Interviewer: This site on an Hpt domain-containing protein from Bacteroidota sets methionines and aromatic rings among acidic side chains, so a binder has to cover greasy surface while accommodating charge. We have a 69-residue minibinder to work from.

The target sequence is: MHPTMNSINLDYLKLMADGDQEMELTMLEMLLTELPEEFDKMKSLHTAQDWNQLSRVSHKMKSTLAFIGNDELTRANLTIEQLTKKETPPDQDEIKTIGEMMEQFGQLLPGVLSELQKVAAEY

The starting binder is: SLEERIERIKERIERLEKREKRIENVIKILEELIKGDDDMVDFFKKILPEIKELLKENREELKEAKAML

A model of the two together, with the target as the first chain:
Amino acid sequence: MHPTMNSINLDYLKLMADGDQEMELTMLEMLLTELPEEFDKMKSLHTAQDWNQLSRVSHKMKSTLAFIGNDELTRANLTIEQLTKKETPPDQDEIKTIGEMMEQFGQLLPGVLSELQKVAAEY
Amino acid sequence: SLEERIERIKERIERLEKREKRIENVIKILEELIKGDDDMVDFFKKILPEIKELLKENREELKEAKAML
Repeated sequence: MHPTMNSINLDYLKLMADGDQEMELTMLEMLLTELPEEFDKMKSLHTAQDWNQLSRVSHKMKSTLAFIGNDELTRANLTIEQLTKKETPPDQDEIKTIGEMMEQFGQLLPGVLSELQKVAAEY
Repeated sequence: SLEERIERIKERIERLEKREKRIENVIKILEELIKGDDDMVDFFKKILPEIKELLKENREELKEAKAML
């Protein structure tokens, strides 16, 4: 079975907030701000072929993605980080894969943000 | 009735005290997670001051509620 590609899992966020709905909303609002801003930064660095800085932003994205719980975004980001954190620049096949993961991330992001917004609106 | 209003204030105080403890525990957990100073904890560093502001607001409400008794 294929899960919904834009699905979210907020179990970690809810565990961290220990049942306090205002803390949950605060964390959700931070995610809604941070995720698109960080992805915009990733797109700029990818276009510039600045693999070192793309790796750094991708690494930082891990904590944000842990709160979202979408497997596809997490997997795409992990691949980008793994291919860009090496001492040597990525080769042509790796560059192609990085581009595919950036495209996949960008295609999934609007739906993931929509799901987060729906949850935030219930507060 | 005066008695009903006093009981509602006492219930609010109880809720605020429980919430204060929860917020304090979350702050302790976030501070422990951040100690590594790893870039991977970047989001925790960003939310910590927001959660601390919630604690400050809760303590102000608690002080106000206790003063009404």

Designer: Structures and outcomes here are all computed, so every verdict reflects a predicted interface, not a measured affinity. Binder helix 1 lies along the target's Met16 to Met23 stretch, a loop passes target His59 and Lys60, and helix 2 runs across target Phe67, Met30 and Met23. Each step modifies the incumbent, the best design so far, and only improvements carry forward.

Interviewer: How does binding shift, if at all, with F44E?

Designer: It shifts upward in the prediction. Phe44, on binder helix 2, rests against target Tyr12 and Phe67. Glutamate keeps the Phe67 contact and adds hydrogen bonds to target Tyr12 and Ser63. That suggests a spot where a carbon stem with a polar tip fits better than a ring. F44E enters the incumbent.

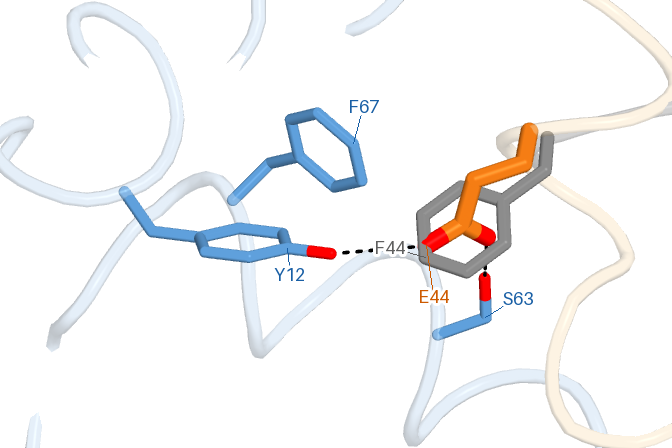
F44E beside target Tyr12, Ser63 and Phe67, with the old side chain gray, the new one orange and target residues blue. These views use one predicted model apiece and draw its polar contacts as dashes; a bond that most other predictions lack is treated as absent in the text.

Interviewer: True or false: F43Y/I47G would cost the binder some of its binding.

Designer: True, much of the predicted binding is lost, and no reliable pose remains. On helix 2, Phe43 nestles among target Met30, Leu31, Glu34, Ser63, Thr64 and Phe67, while Ile47 covers Met27, Met30 and Phe67. Tyrosine brings a hydroxyl into largely greasy surroundings, and glycine removes a side chain and loosens the helix. Either could be responsible.

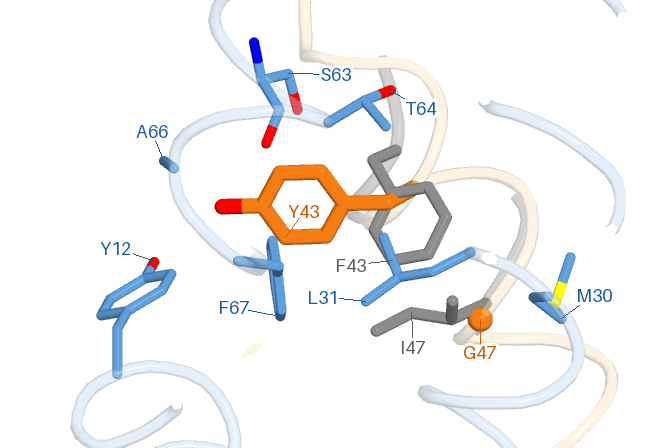
F43Y/I47G laid onto the earlier pose, near target Met30, Leu31, Ser63, Thr64 and Phe67.

Interviewer: Hypothetically, would D42A/E44A make this binder worse or better?

Designer: Far worse, by prediction, with no convincing placement on the target. Binder Asp42 lies against target Lys60, though also near the like-charged Glu38. Alanines remove its carboxylate along with Glu44's hydrogen bonds and reach to Phe67. These neighbors of Phe43 may help seat helix 2, but their contributions can't be separated here.

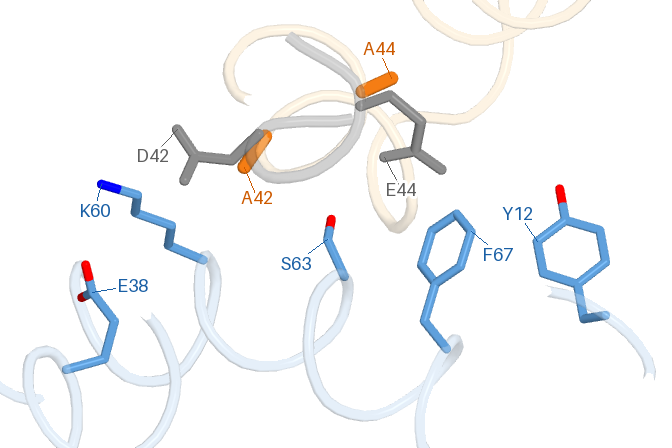
D42A/E44A with target Tyr12, Glu38, Lys60, Ser63 and Phe67.

Interviewer: Is L30H/E50I deleterious to binding?

Designer: Yes, strongly deleterious in the model. On helix 1, His30 touches target Met16 as Leu30 does, but is more polar. On helix 2, Ile50 only grazes target Thr26 and Met30, whereas Glu50 lies against Met30. Binder Phe43 and Lys46 also stop packing against target Glu34, and Ile47 leaves Phe67. Helix 1 gains some contacts, but they apparently don't make up for a looser helix 2.

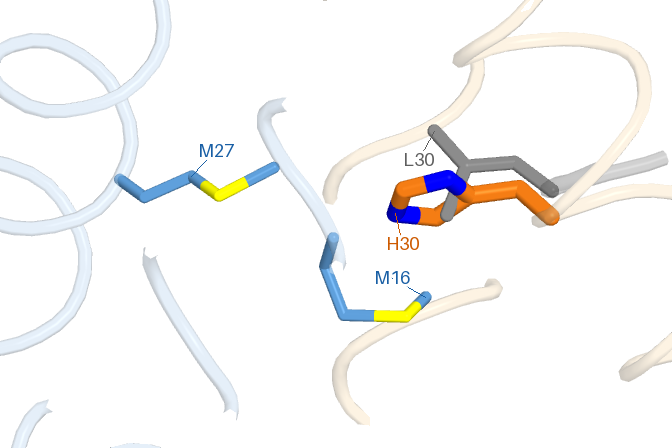
L30H beside target Met16 and Met27.

Interviewer: What is your verdict on I29V/L54R: a help, a hindrance, or neither?

Designer: A major hindrance to predicted binding. Position 29, on helix 1, only brushes target Met16 with either side chain. Leu54, on helix 2, sits against target Glu22 and Met23. Arginine trades that packing for a salt bridge to Glu22 and a hydrogen bond to Thr26, while binder Arg22 loses its bridge to target Asp20. Perhaps exposed polar bonds are poor compensation for uncovering a methionine.

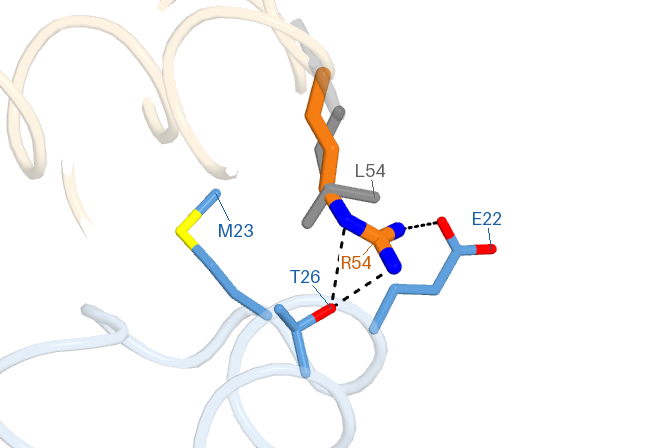
L54R with target Glu22, Met23 and Thr26.

Interviewer: Which way, if any, does binding shift with D39T?

Designer: Predicted binding shifts downward. Asp39, in the binder's loop, lies against target His59 and Lys60. Threonine hydrogen-bonds to His59 but gives up Lys60, and binder Met40 slips off His59. A negative charge near that lysine may be worth more than the new bond.

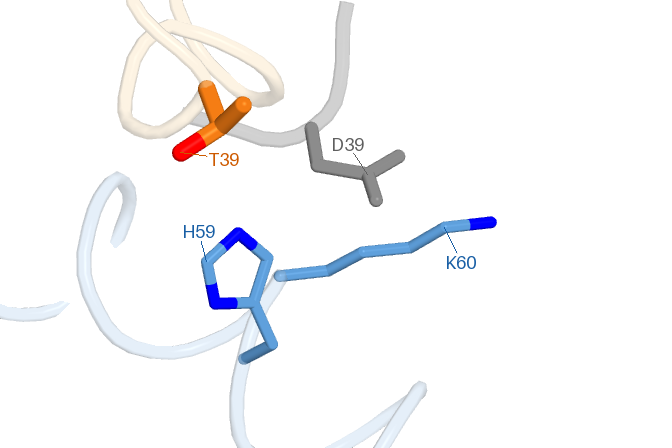
D39T beside target His59 and Lys60.

Interviewer: True or false: F43R/L54H would cost some binding.

Designer: True, the predicted loss is large, and the binder finds no dependable pose. Arginine puts a charge where Phe43 meets target Met30, Leu31 and Phe67, and histidine makes the cover over target Met23 more polar. Both ends of helix 2 plausibly suffer.

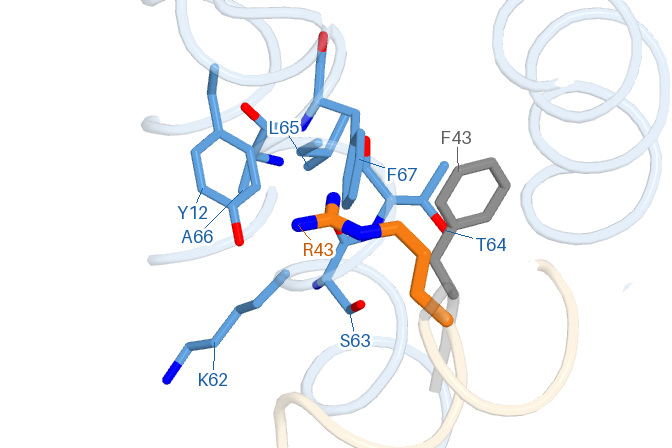
F43R laid onto the earlier pose, near target Tyr12, Ser63, Thr64 and Phe67.

Interviewer: Would I23F/K46L make the binder worse or better?

Designer: Much worse, as modelled. On helix 1, Phe23 keeps isoleucine's contact with target Met23 but also puts a ring against the charged Asp20. On helix 2, Leu46 still touches target Glu34, but cannot form Lys46's salt bridges to Glu34 and Glu38. Both mutations present hydrocarbon to acids, a likely cause.

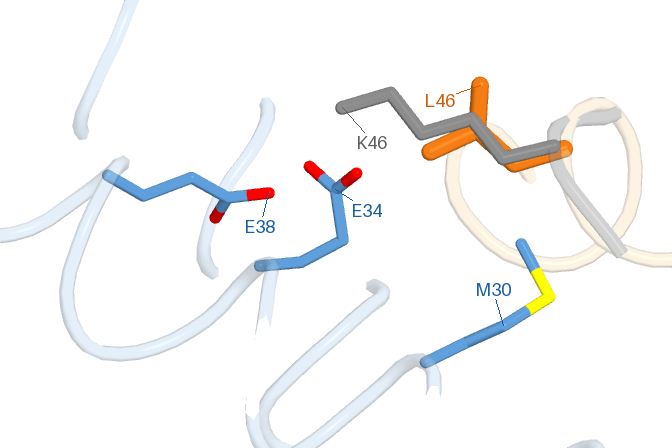
K46L with target Met30, Glu34 and Glu38.

Interviewer: Is R22S/F43V deleterious?

Designer: Yes, severely so in the prediction, which offers no trustworthy pose. Binder Arg22, on helix 1, touches target Asp18 and pairs with Asp20, and serine has neither its length nor its charge. Valine is hydrophobic, but probably too short to fill Phe43's place. This pair alone doesn't tell us which matters more.

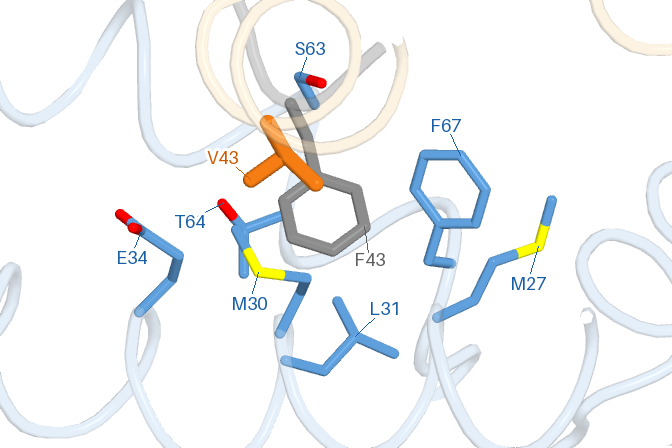
F43V among target Met27, Met30, Leu31, Glu34, Ser63, Thr64 and Phe67.

Interviewer: And your verdict on K46R/I51M: help, hindrance, or neither?

Designer: Neither, really; predicted binding is about the same, so the incumbent stays. Arg46 preserves the bridges to target Glu34 and Glu38 and adds a hydrogen bond to Thr64. Met51, further along helix 2, covers target Met23 and Thr26 as isoleucine does. Binder Arg22 loses its bridge to target Asp20, but both mutations conserve the local chemistry, which may explain the tie.

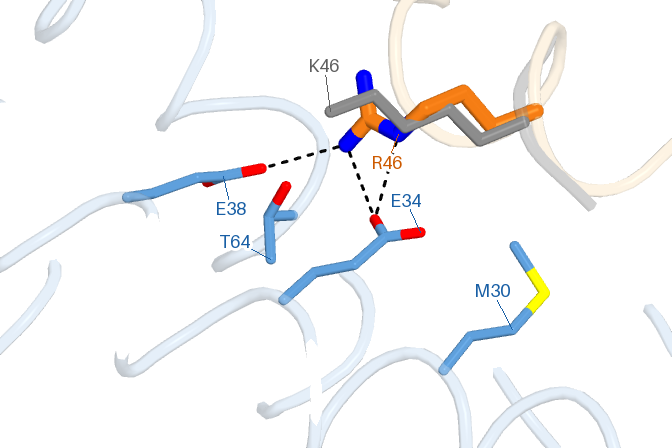
K46R with target Met30, Glu34, Glu38 and Thr64.

Interviewer: How does binding shift, if at all, with M40S/V41A?

Designer: Upward, according to the model. In the binder's loop, Met40 leans on target His59 and Lys62, whereas Ser40 only skims His59 and Ser63. Position 41 hardly meets Ser63 either way. Binder Asp38 gains a backbone hydrogen bond to His59, so smaller side chains may let the loop settle differently. Some contacts disappear, including Glu44's bond to target Tyr12, which therefore looks dispensable. Both mutations join the incumbent.

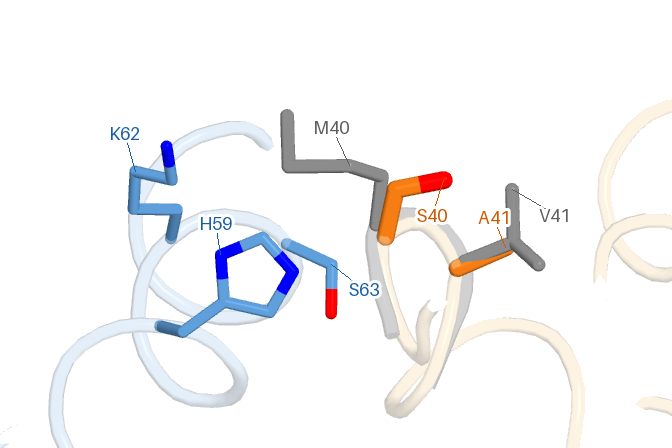
M40S/V41A beside target His59, Lys62 and Ser63.

Interviewer: True or false: I29L/E44L would cost some binding.

Designer: True, predicted binding is lost. Binder Leu29 keeps the contact with target Met16, and Leu44 keeps the one with Phe67. Binder Asp38 still bonds to target His59, though no longer through the backbone. The contacts explain little, but the result fits the earlier preference for glutamate over a hydrophobic residue at 44.

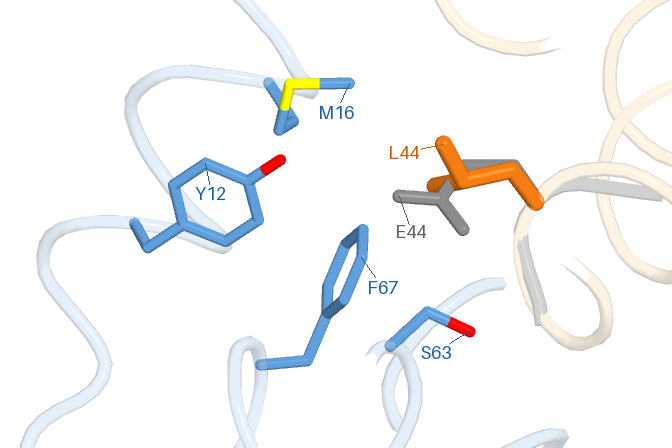
E44L with target Tyr12, Met16, Ser63 and Phe67.

Interviewer: Hypothetically, would F43V alone make the binder worse or better?

Designer: Far worse in the prediction, again without a credible pose. This time the mutation is isolated, so losing the ring is sufficient. Valine presumably cannot span the space between target Met30, Leu31, Thr64 and Phe67, and its branching also suits a helix less well.

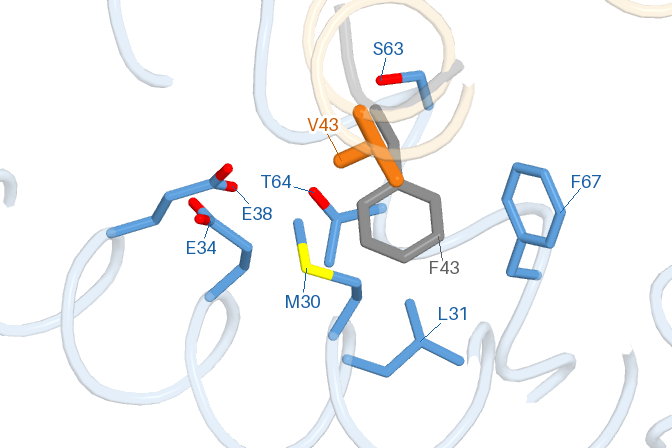
F43V among target Met30, Leu31, Glu34, Glu38, Ser63, Thr64 and Phe67.

Interviewer: Is D38S/I51Y deleterious?

Designer: Yes, it is predicted to be deleterious. Ser38 makes no lasting contact, so the loop's backbone bond to target His59 goes. Tyr51 touches target Met23 and Met27 and hydrogen-bonds to the backbone of Met16 and Ala17. However, binder Ile23 and Val26 lose Met23, as though the larger ring crowds them out. Glu44 regains its hydrogen bonds without rescuing the design.

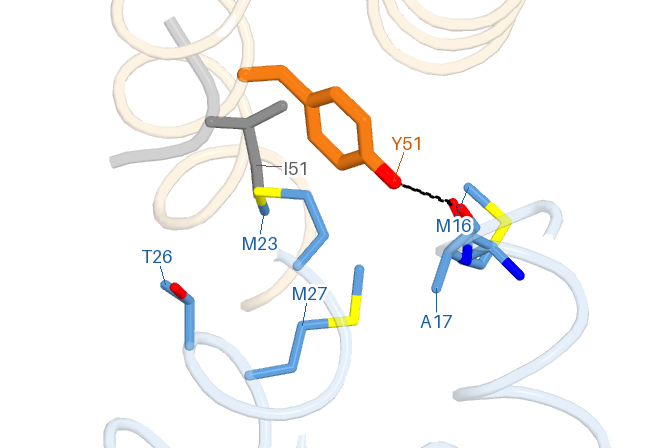
I51Y with target Met16, Ala17, Met23, Thr26 and Met27.

Interviewer: Is F43L/K46N a help, a hindrance, or neither?

Designer: A serious hindrance in the model. The binder adopts a different pose, in which neither new residue holds steady contact with the target. Leucine lacks phenylalanine's broad face, and asparagine lacks the charge that pairs with target Glu34 and Glu38. Together they probably leave too little to hold helix 2 in place.

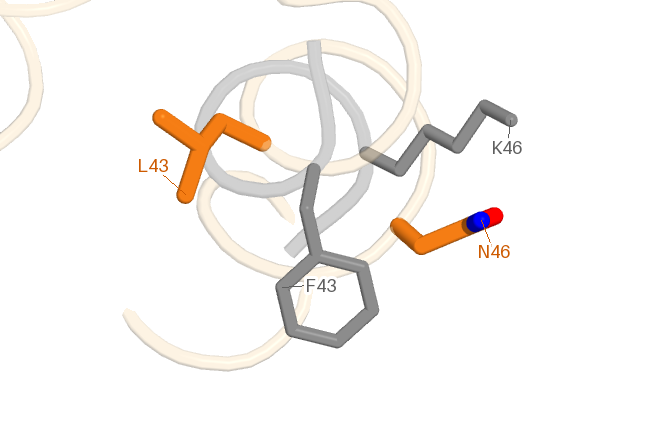
F43L/K46N, with the earlier binder laid onto the new pose and no target residue near enough to draw.

Interviewer: How does binding shift with L30M/F43H?

Designer: Sharply downward in the prediction, with the pose left uncertain. Methionine is a modest change from binder Leu30, which borders target Met16. His43 keeps a ring, but a smaller, more polar one. Given the isolated valine result, I suspect position 43, though this pair can't prove it.

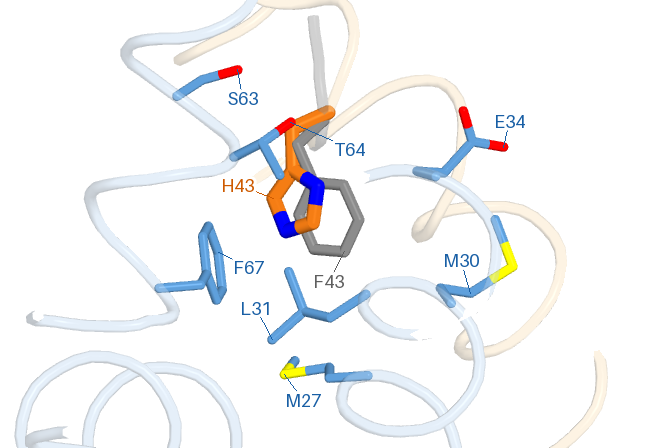
F43H laid onto the earlier pose, among target Met27, Met30, Leu31, Glu34, Ser63, Thr64 and Phe67.

Interviewer: True or false: R22K/I23K would cost some binding.

Designer: False; it gains predicted binding and becomes the incumbent. On helix 1, Lys22 keeps arginine's hydrogen bond to the backbone of target Asp18 but loses the salt bridge to that residue and the Met23 contact. Lys23 still touches target Met23 and adds bridges to Asp20 and Glu22, which binder Arg19 relinquishes. Lysine's carbon stem and charged tip seem well matched to a methionine bordered by acids, although the credit belongs to the pair.

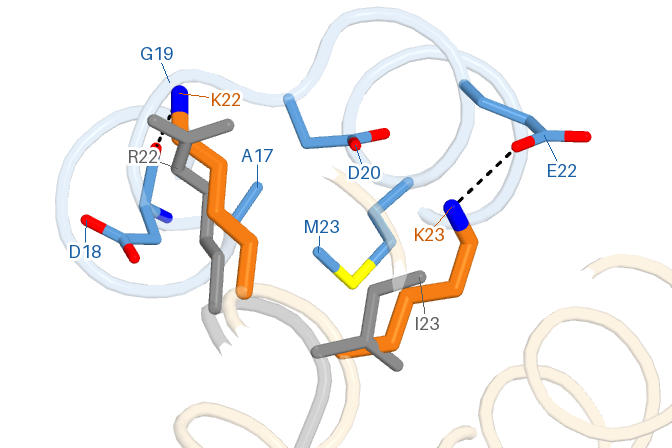
R22K/I23K with target Ala17, Asp18, Gly19, Asp20, Glu22 and Met23.

Interviewer: Which design comes out best overall?

Designer: The one carrying R22K/I23K/M40S/V41A/F44E. Its predicted binding is far better than the starting design's, and its modelled interface is confident.

Its sequence is: SLEERIERIKERIERLEKREKKKENVIKILEELIKGDDDSADFEKKILPEIKELLKENREELKEAKAML

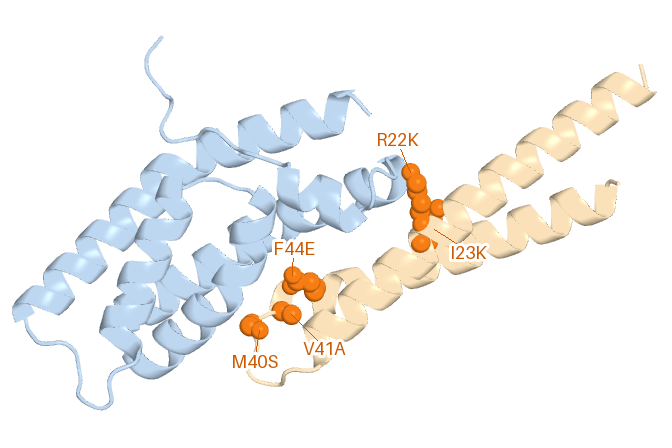
The final complex, with the target pale blue, the binder pale orange and side chains that differ from the start as orange spheres.

Interviewer: So what does this target want from a binder?

Designer: Above all, the predictions favor phenylalanine at binder position 43, set among target Met30, Leu31 and Phe67. Every variant replacing it fares far worse, though only valine is tested alone. Binder Ile47, Ile51 and Leu54 extend the hydrophobic cover toward target Met23, while Val26, Ile29 and Leu33 cover the Met16, Ala17 and Met23 patch.

Around that core, the predictions favor lysine or arginine at binder position 46, facing target Glu34 and Glu38, and lysines at 22 and 23, facing the acidic stretch from Asp18 to Glu22. They also favor glutamate at 44, aspartates at 38, 39 and 42 near target His59 and Lys60, and small residues at 40 and 41. They argue against shrinking the central ring or making it polar, presenting purely greasy side chains to the acids, and giving up methionine packing for an extra polar bond.